Substitutions in a minibinder designed against FapR

The target is the AraC/XylS-type helix-turn-helix domain of the transcriptional activator FapR from Escherichia coli.

Target sequence: ERIVTLLFSDLTRKWKLSDIAEEMHISEISVRKRLEQECLNFNQLILDVRMNQAAKFIIRSDHQIGMIASLVGYTSVSYFIKTFKEYYGVTPKKFEIG

Starting binder sequence: SREEERRENEAALADLEAMKGGSQVAELRFLKEKYRLLARRRGDPEIVSLLRRVLEHVDRGEYEEAYRLFERAVEIAEAQ

Here is the predicted structure of the unmutated complex.
């Protein structure tokens, strides 16, 4: 859907519902209704997008973990590592070496 | 738990079917479960190889091939 497409277009942007509404030229209420219809939480969706791209970068072995954190929108490498481990069950380093 | 992993893998296969219909949300869910399986089974080179091939097929829109390979990876993981 268009919401997921927008999130992937700018991984580092601090997306808010109002930003999504502006880009899609609809009301915030309409954005909430679309998310609700698919049983989606907006912040969870942002997390899913960022973690998906982070895993892809790690598998390709193209960047150091600190760079990957920045590329997917995290300013704190330690927070990225914690979040990644909570999301996938292993640290980015362990995921990389595996 | 193995029962929860089985349920998650089954949901991922259903999401793969929805991807044939163009659902980006289903694709995101599918890839999430693929990466979680990879994280749990990184010591099994057959599973790792299959999951990498699944990603390649998804990138090409070859969902039938991706489905078969993911089913194979799940079968191997469940046999462990």
């Amino acid at each position: 859907e268009r919401i997921v497409t927008l999130l992937f277009s700018d991984l580092t942007r601090k997306w808010k519902l109002s930003d999504i509404a502006e880009e899609m030229h609809i009301s915030e209420i309409s954005v909430r209704k679309r998310l609700e219809q698919e049983c989606l939480n907006f912040n969870q969706l942002i997390l899913d997008v960022r973690m998906n791209q982070a895993a892809k970068f790690i598998i390709r072995s193209d960047h150091q973990i600190g760079m990957i954190a920045s590329l997917v929108g995290y300013t704190s490498v330690s927070y990225f590592i914690k979040t990644f481990k909570e999301y996938y069950g292993v640290t980015p380093k362990k995921f990389e070496i595996g | 738990s193995r029962e929860e992993e089985r349920r998650e893998n089954e949901a991922a296969l259903a999401d793969l079917e929805a991807m044939k219909g163009g659902s980006q949300v289903a694709e995101l869910r599918f890839l999430k479960e693929k990466y979680r399986l990879l994280a749990r089974r990184r010591g099994d080179p057959e599973i790792v190889s299959l999951l990498r091939r699944v990603l390649e097929h998804v990138d090409r829109g070859e969902y039938e091939e991706a489905y078969r390979l993911f089913e194979r990876a799940v079968e191997i993981a469940e046999a462990q």

Every structure and every effect on binding described here is a computational prediction, and none has been measured.

1. The variant with L28N and Y35V scores far below the reference, which is the starting design, and has no reliable placement on the target. Both positions lie on the binder's second helix. There L28 rests against target F8, D48, V49 and N52, while Y35 spreads across target N52, A55, I59, Y88 and F95. Asparagine is polar and valine is much shorter than tyrosine, so both probably give up nonpolar packing, though their effects cannot be separated.

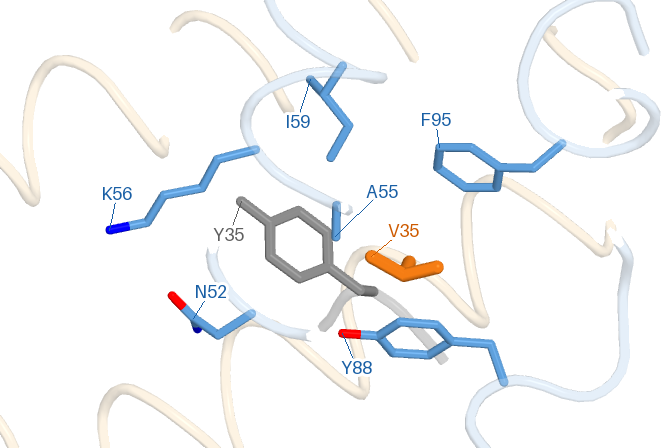
Y35V beside target N52, A55, K56, I59, Y88 and F95, with the old side chain gray, the new one orange and target residues blue. These views use one predicted model apiece and draw its polar contacts as dashes; only those that persist from model to model count as bonds in the text.

2. Combining L28F with R42E also gives a score far below the reference, with the docking uncertain. Phenylalanine keeps position 28 hydrophobic but may be too bulky for the space by target F8 and V49. Binder R42, in the loop after the second helix, only grazes target K94, F95 and G98, although reversing its charge could still contribute.

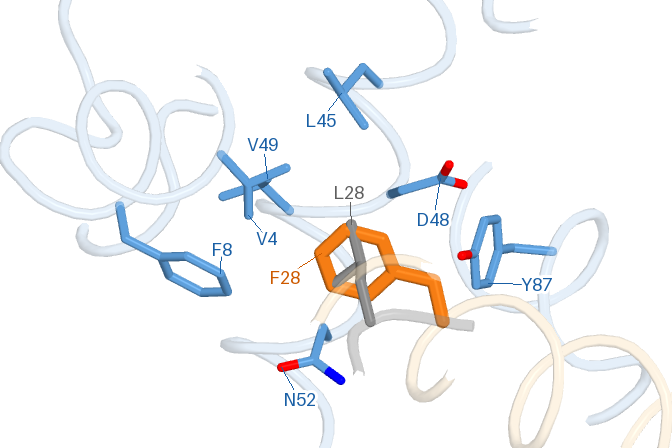
L28F among target V4, F8, L45, D48, V49, N52 and Y87.

3. With R36K, the score stays level with the reference. The arginine, on the second helix, hydrogen-bonds to the backbone of target Y87 and lies against Y88; lysine keeps only the Y88 contact. Elsewhere, binder Q24 packs more against target T5, and binder R42 approaches the like-charged target K94. The hydrogen bond seems dispensable when a long, basic side chain remains. The reference keeps R36.

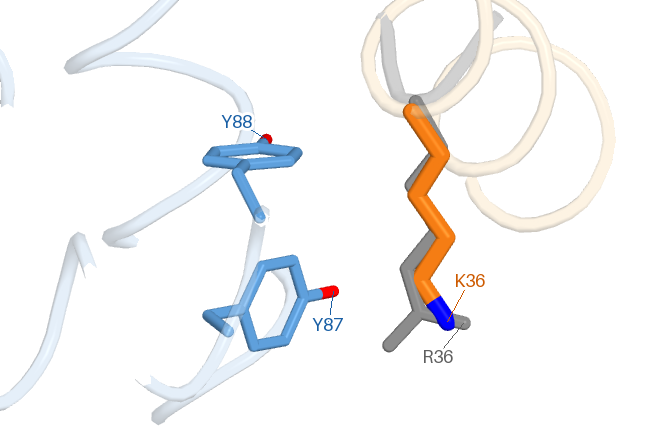
R36K next to target Y87 and Y88.

4. V25M scores about the same as the reference. Valine, early in the second helix, contacts target L40. The longer methionine also reaches V4 and L45, and there is a new backbone hydrogen bond with target E1. However, binder Q24 loses its packing against V4, and binder R42 again nears target K94. The gains and losses may cancel, and the substitution is not kept.

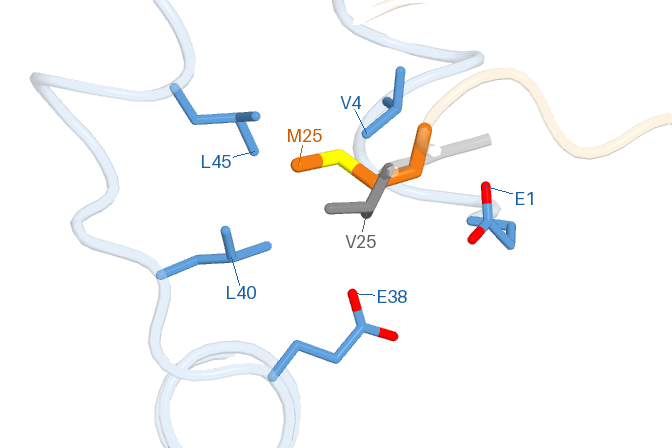
V25M with target E1, V4, E38, L40 and L45.

5. R29F puts the score far below the reference and leaves the binding mode unresolved. This second-helix arginine only brushes target E38 and L40, so its direct contacts do not explain a drop of this size. A positive charge near E38 may help at a distance, or an aromatic ring may be awkward at this edge of the interface.

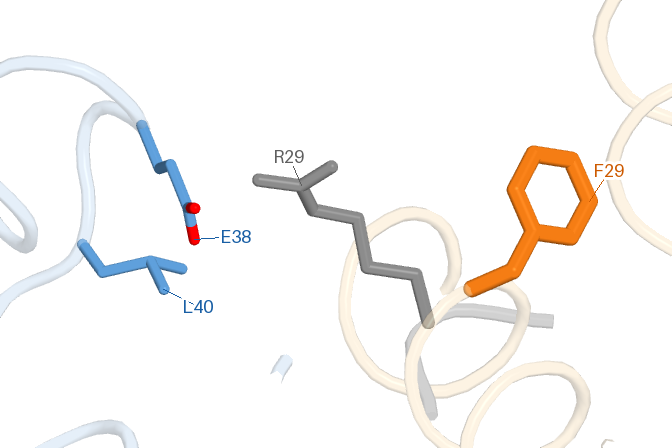
R29F near target E38 and L40.

6. The K20R variant scores on a par with the reference. Position 20 is on the binder's first helix, and neither residue makes a lasting contact with the target. Exchanging one basic side chain for another away from the interface would be expected to matter little, and K20 stays.

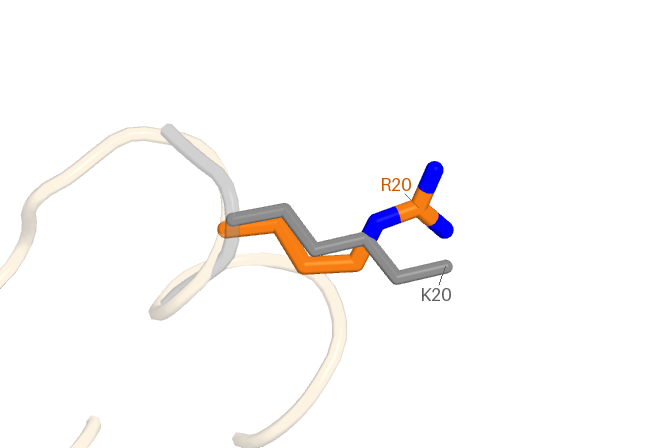
K20R, with no target residue near enough to be drawn.

7. Together, Y35E and A39K score below the reference, and no dependable complex emerges. Binder Y35 covers the largely hydrophobic patch formed by target A55, I59, Y88 and F95, and A39, a helical turn further on, sits against target V90 and F95. Both substitutions bring charge to nonpolar surface, and lysine also needs much more room than alanine. Either could account for the result.

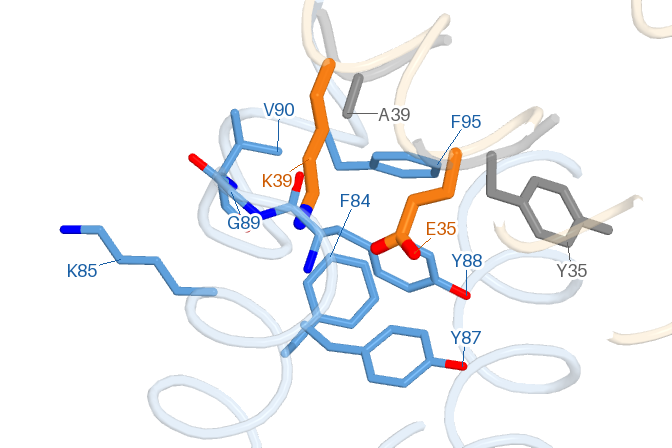
The Y35E, A39K variant laid onto the earlier design's pose, with target F84, K85, Y87, Y88, G89, V90 and F95.

8. For K32V, the score falls far below the reference, and the binder's position becomes uncertain. From the middle of the second helix, K32 forms a salt bridge with target D48 and lies along target Y87. Valine has neither the charge nor the reach for this, and its branching close to the backbone is also less suited to a helix.

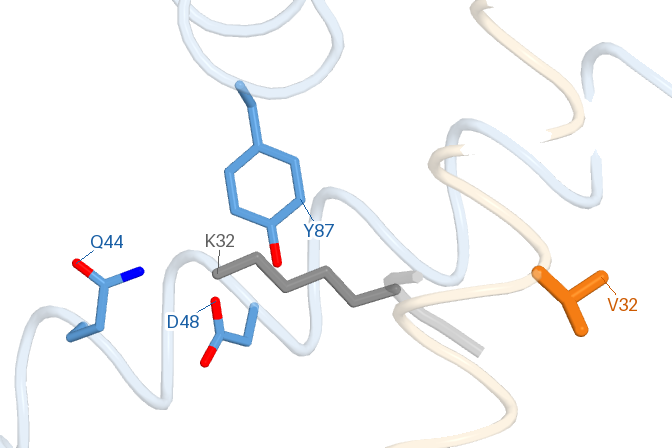
K32V laid onto the earlier design's pose, near target Q44, D48 and Y87.

9. Pairing L28F with L31V yields a score below the reference, again without a well-defined complex. The binder's L31 normally leans on target N52, which the shorter valine may not reach. Both variants carrying F28 have now fared poorly, which suggests that the site by target F8 and V49 prefers leucine's shape, but each includes a second substitution.

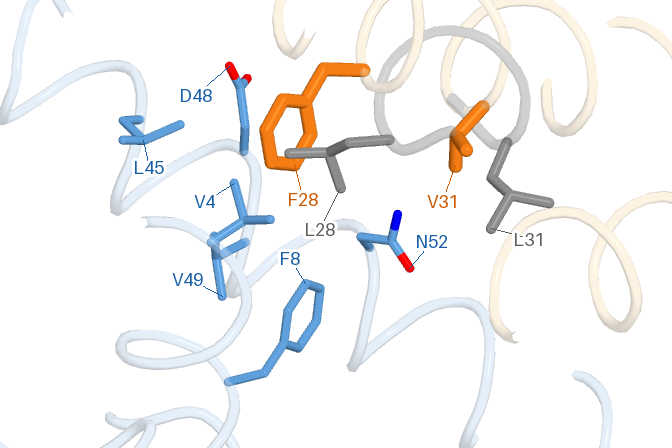
L28F and L31V with target V4, F8, L45, D48, V49 and N52.

10. K32A scores far below the reference, with no convincing docking. Alanine is comfortable in helices, so poor helix formation cannot readily explain both this result and that of K32V. The likelier common cause is loss of the long, positively charged side chain that reaches target D48 and Y87.

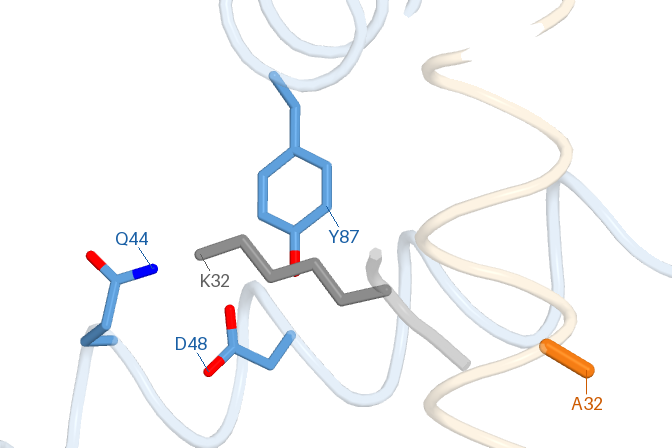
K32A laid onto the earlier design's pose, beside target Q44, D48 and Y87.

11. The combination of R29F and R36N scores far below the reference and does not settle on the target. Asparagine is probably too short to reproduce the contacts of binder R36 with target Y87 and Y88. However, R29F causes a large drop by itself, so this variant says little about position 36.

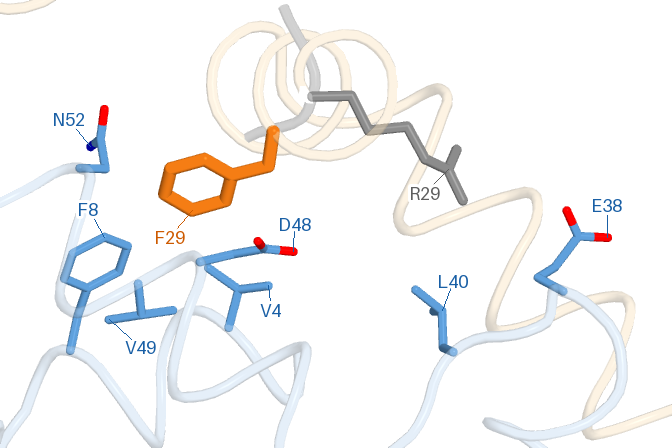
R29F with target V4, F8, E38, L40, D48, V49 and N52.

12. On its own, Y35R scores below the reference, and the binder adopts a different pose. In place of the tyrosine's contacts around target I59, Y88 and F95, the arginine lies against target Q44 and D48 and forms a salt bridge with D48. The hydrophobic patch seems a poor home for a charged group, and the new ion pair apparently does not make up for leaving it.

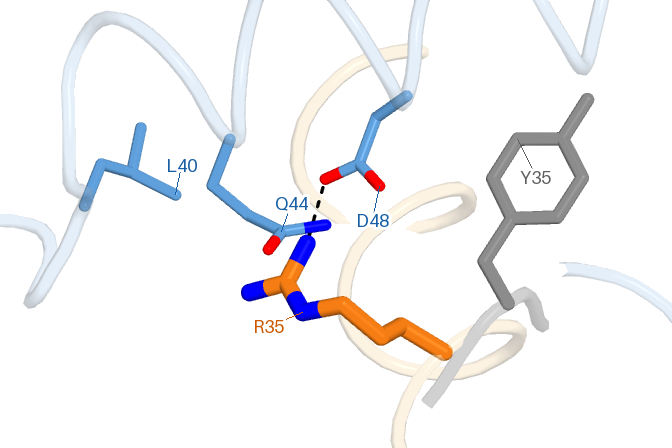
Y35R with target L40, Q44 and D48, the old binder laid onto the new pose.

13. Y35T with R42T scores far below the reference, and its orientation on the target cannot be trusted. Threonine is too small to span target A55, I59, Y88 and F95 as the ring does, while the loop substitution removes only glancing contacts near target K94. Position 35 is therefore the likelier cause, in keeping with the other variants that remove its ring, though this pair does not isolate it.

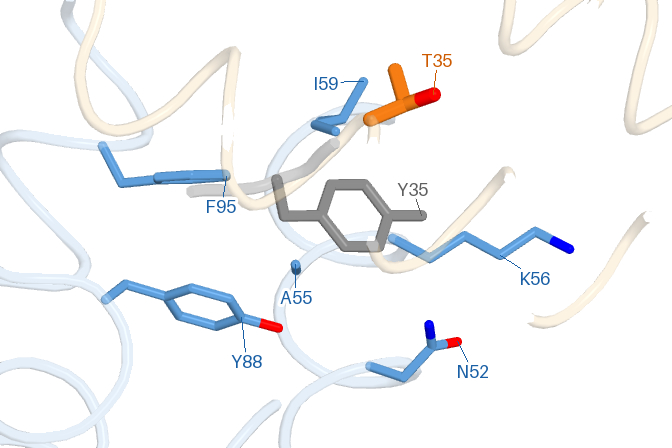
Y35T laid onto the earlier design's pose, facing target N52, A55, K56, I59, Y88 and F95.

14. The variant carrying L31E and Y35F scores far above the reference and takes its place. Where binder L31 leaned on target N52, E31 forms a salt bridge with target K56. F35 keeps the ring's contacts with target A55, I59, Y88 and F95, and touches K56 instead of N52. Binder R42 also moves close to the like-charged target K94. The pair plausibly works by matching a target charge while presenting a wholly nonpolar ring to the patch beside it, but this variant alone cannot apportion the gain.

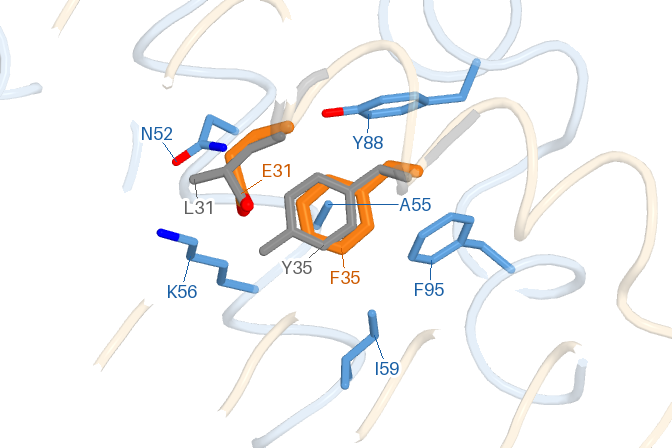
Y35F and L31E with target N52, A55, K56, I59, Y88 and F95.

15. Q24M together with F35Y scores below the new reference. Near the start of the second helix, methionine contacts target E1, V4 and T5 but cannot make glutamine's side-chain hydrogen bond to T5. The restored tyrosine still meets target A55, I59, Y88 and F95, yet loses contact with K56, and the salt bridge from binder E31 to K56 disappears too. Changes at either site could be responsible.

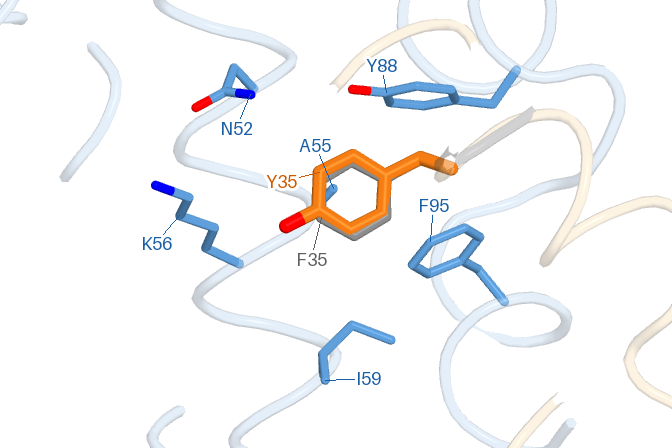
F35Y among target N52, A55, K56, I59, Y88 and F95.

16. With K32F and R36F, the score drops far below the reference, and the complex is poorly determined. In this reference, binder K32 lies against target Y87 without its earlier salt bridge to D48, while R36 contacts Y88 and hydrogen-bonds to the Y87 backbone. Two rigid rings remove both positive charges and that hydrogen bond, and may crowd the target's tyrosines. An aromatic target surface does not necessarily welcome aromatic partners.

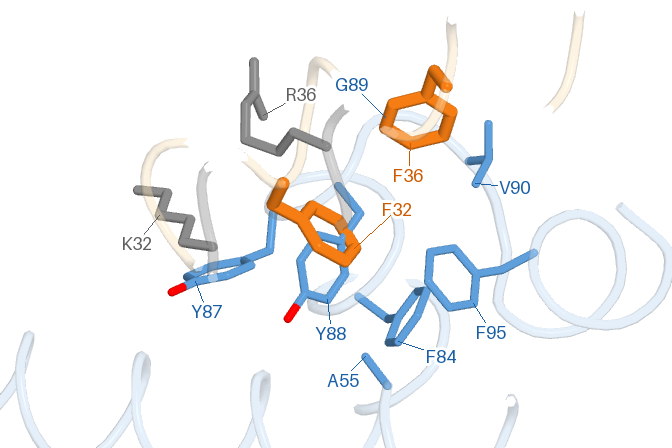
R36F and K32F laid onto the earlier design's pose, with target A55, F84, Y87, Y88, G89, V90 and F95.

17. F35Y alone scores below the reference. The ring retains target A55, I59, Y88 and F95 but again loses K56. Since the only chemical difference is a hydroxyl, that group probably fits poorly here or shifts the ring. Phenylalanine is thus favored over tyrosine when the binder has E31, and Q24M is not needed to explain the drop in variant 15.

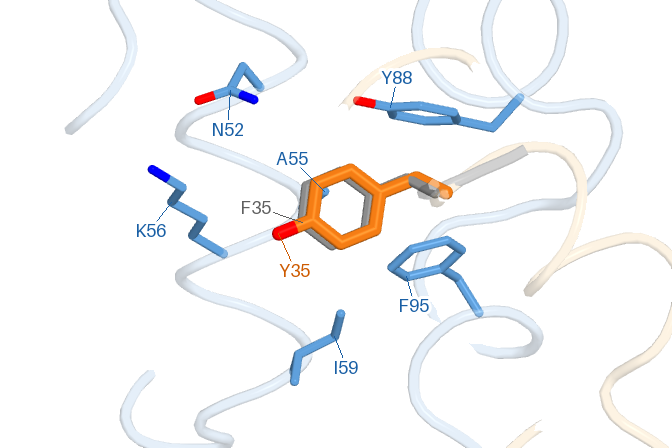
F35Y beside target N52, A55, K56, I59, Y88 and F95.

18. A39Y scores far below the reference. Tyrosine keeps the alanine's contacts with target V90 and F95 and adds K94, while binder L38 reaches target I97 and binder E31 touches target N52. But E31 loses its salt bridge to target K56, and binder R36 loses both its hydrogen bond to Y87 and its contact with Y88. The large ring appears to lever the helix out of its seat, trading established interactions for less useful ones.

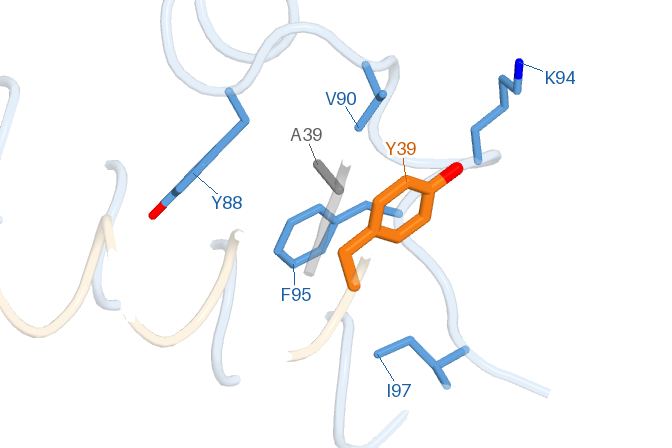
A39Y with target Y88, V90, K94, F95 and I97.

19. L55Q scores above the reference and is carried forward. This position is on the binder's third helix, where leucine only skims target K56 and I59, and glutamine similarly skims K56 and R60. The clearer changes are elsewhere: binder E31 gains a hydrogen bond to target N52, and binder R42 leaves its unfavorable proximity to target K94 and hydrogen-bonds to the backbone of F95 and E96. A polar residue may suit this basic rim better and let the binder settle, although its own light contacts do not explain the gain.

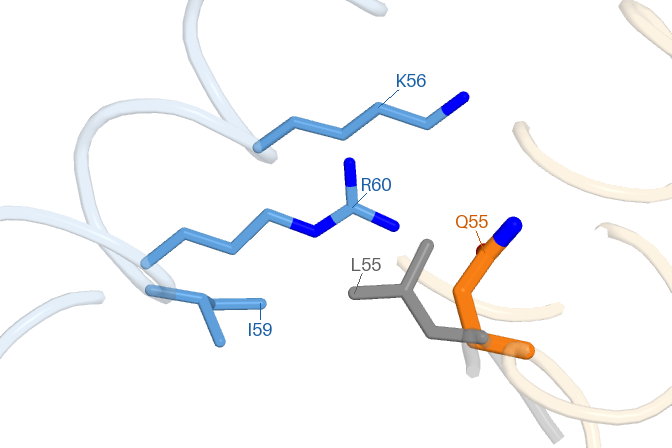
L55Q near target K56, I59 and R60.

The best design overall is variant 19, which carries L31E, Y35F and L55Q. It scores far above the starting design, and its interface is predicted with confidence.

Final binder sequence: SREEERRENEAALADLEAMKGGSQVAELRFEKEKFRLLARRRGDPEIVSLLRRVQEHVDRGEYEEAYRLFERAVEIAEAQ

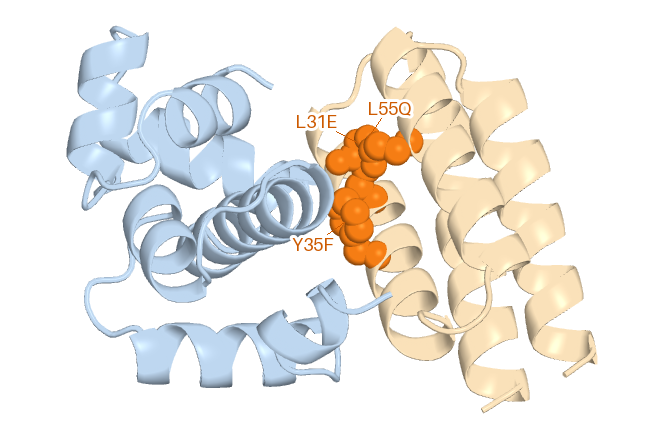
The whole final complex, with the target pale blue, the binder pale orange and the side chains that differ from the start shown as orange spheres.

For this target, the predictions favor a binder that presents one helix with two hydrophobic anchors. Position 35 needs an aromatic ring against target A55, K56, I59, Y88 and F95, with phenylalanine preferred to tyrosine alongside E31. Position 28 is best left as leucine against target F8, D48, V49 and N52, although its replacements were tested only in pairs. Binder L38 adds packing against target I59 and F95, and a small alanine at 39 fits against V90 and F95. At the other end of the helix, valine or methionine serves at 25 beside target L40.

Around these anchors, the models favor polar side chains. Glutamate at 31 pairs with target K56 and N52, though its benefit was never isolated. Lysine at 32 lies along target Y87, arginine or lysine at 36 meets Y88, and arginine at 29 is worth keeping despite its slight contact. Binder Q24 hydrogen-bonds to target T5, and R42 to the backbone of target F95 and E96. On the third helix, glutamine is preferred to leucine at 55, and binder D59 forms a salt bridge with target R60.

The changes to avoid, according to the predictions, are small or charged residues at 35, short side chains at 32, and bulky rings at 29 or 39, and probably at 28 as well. Extra contacts count for little when they displace those already holding the helix in place.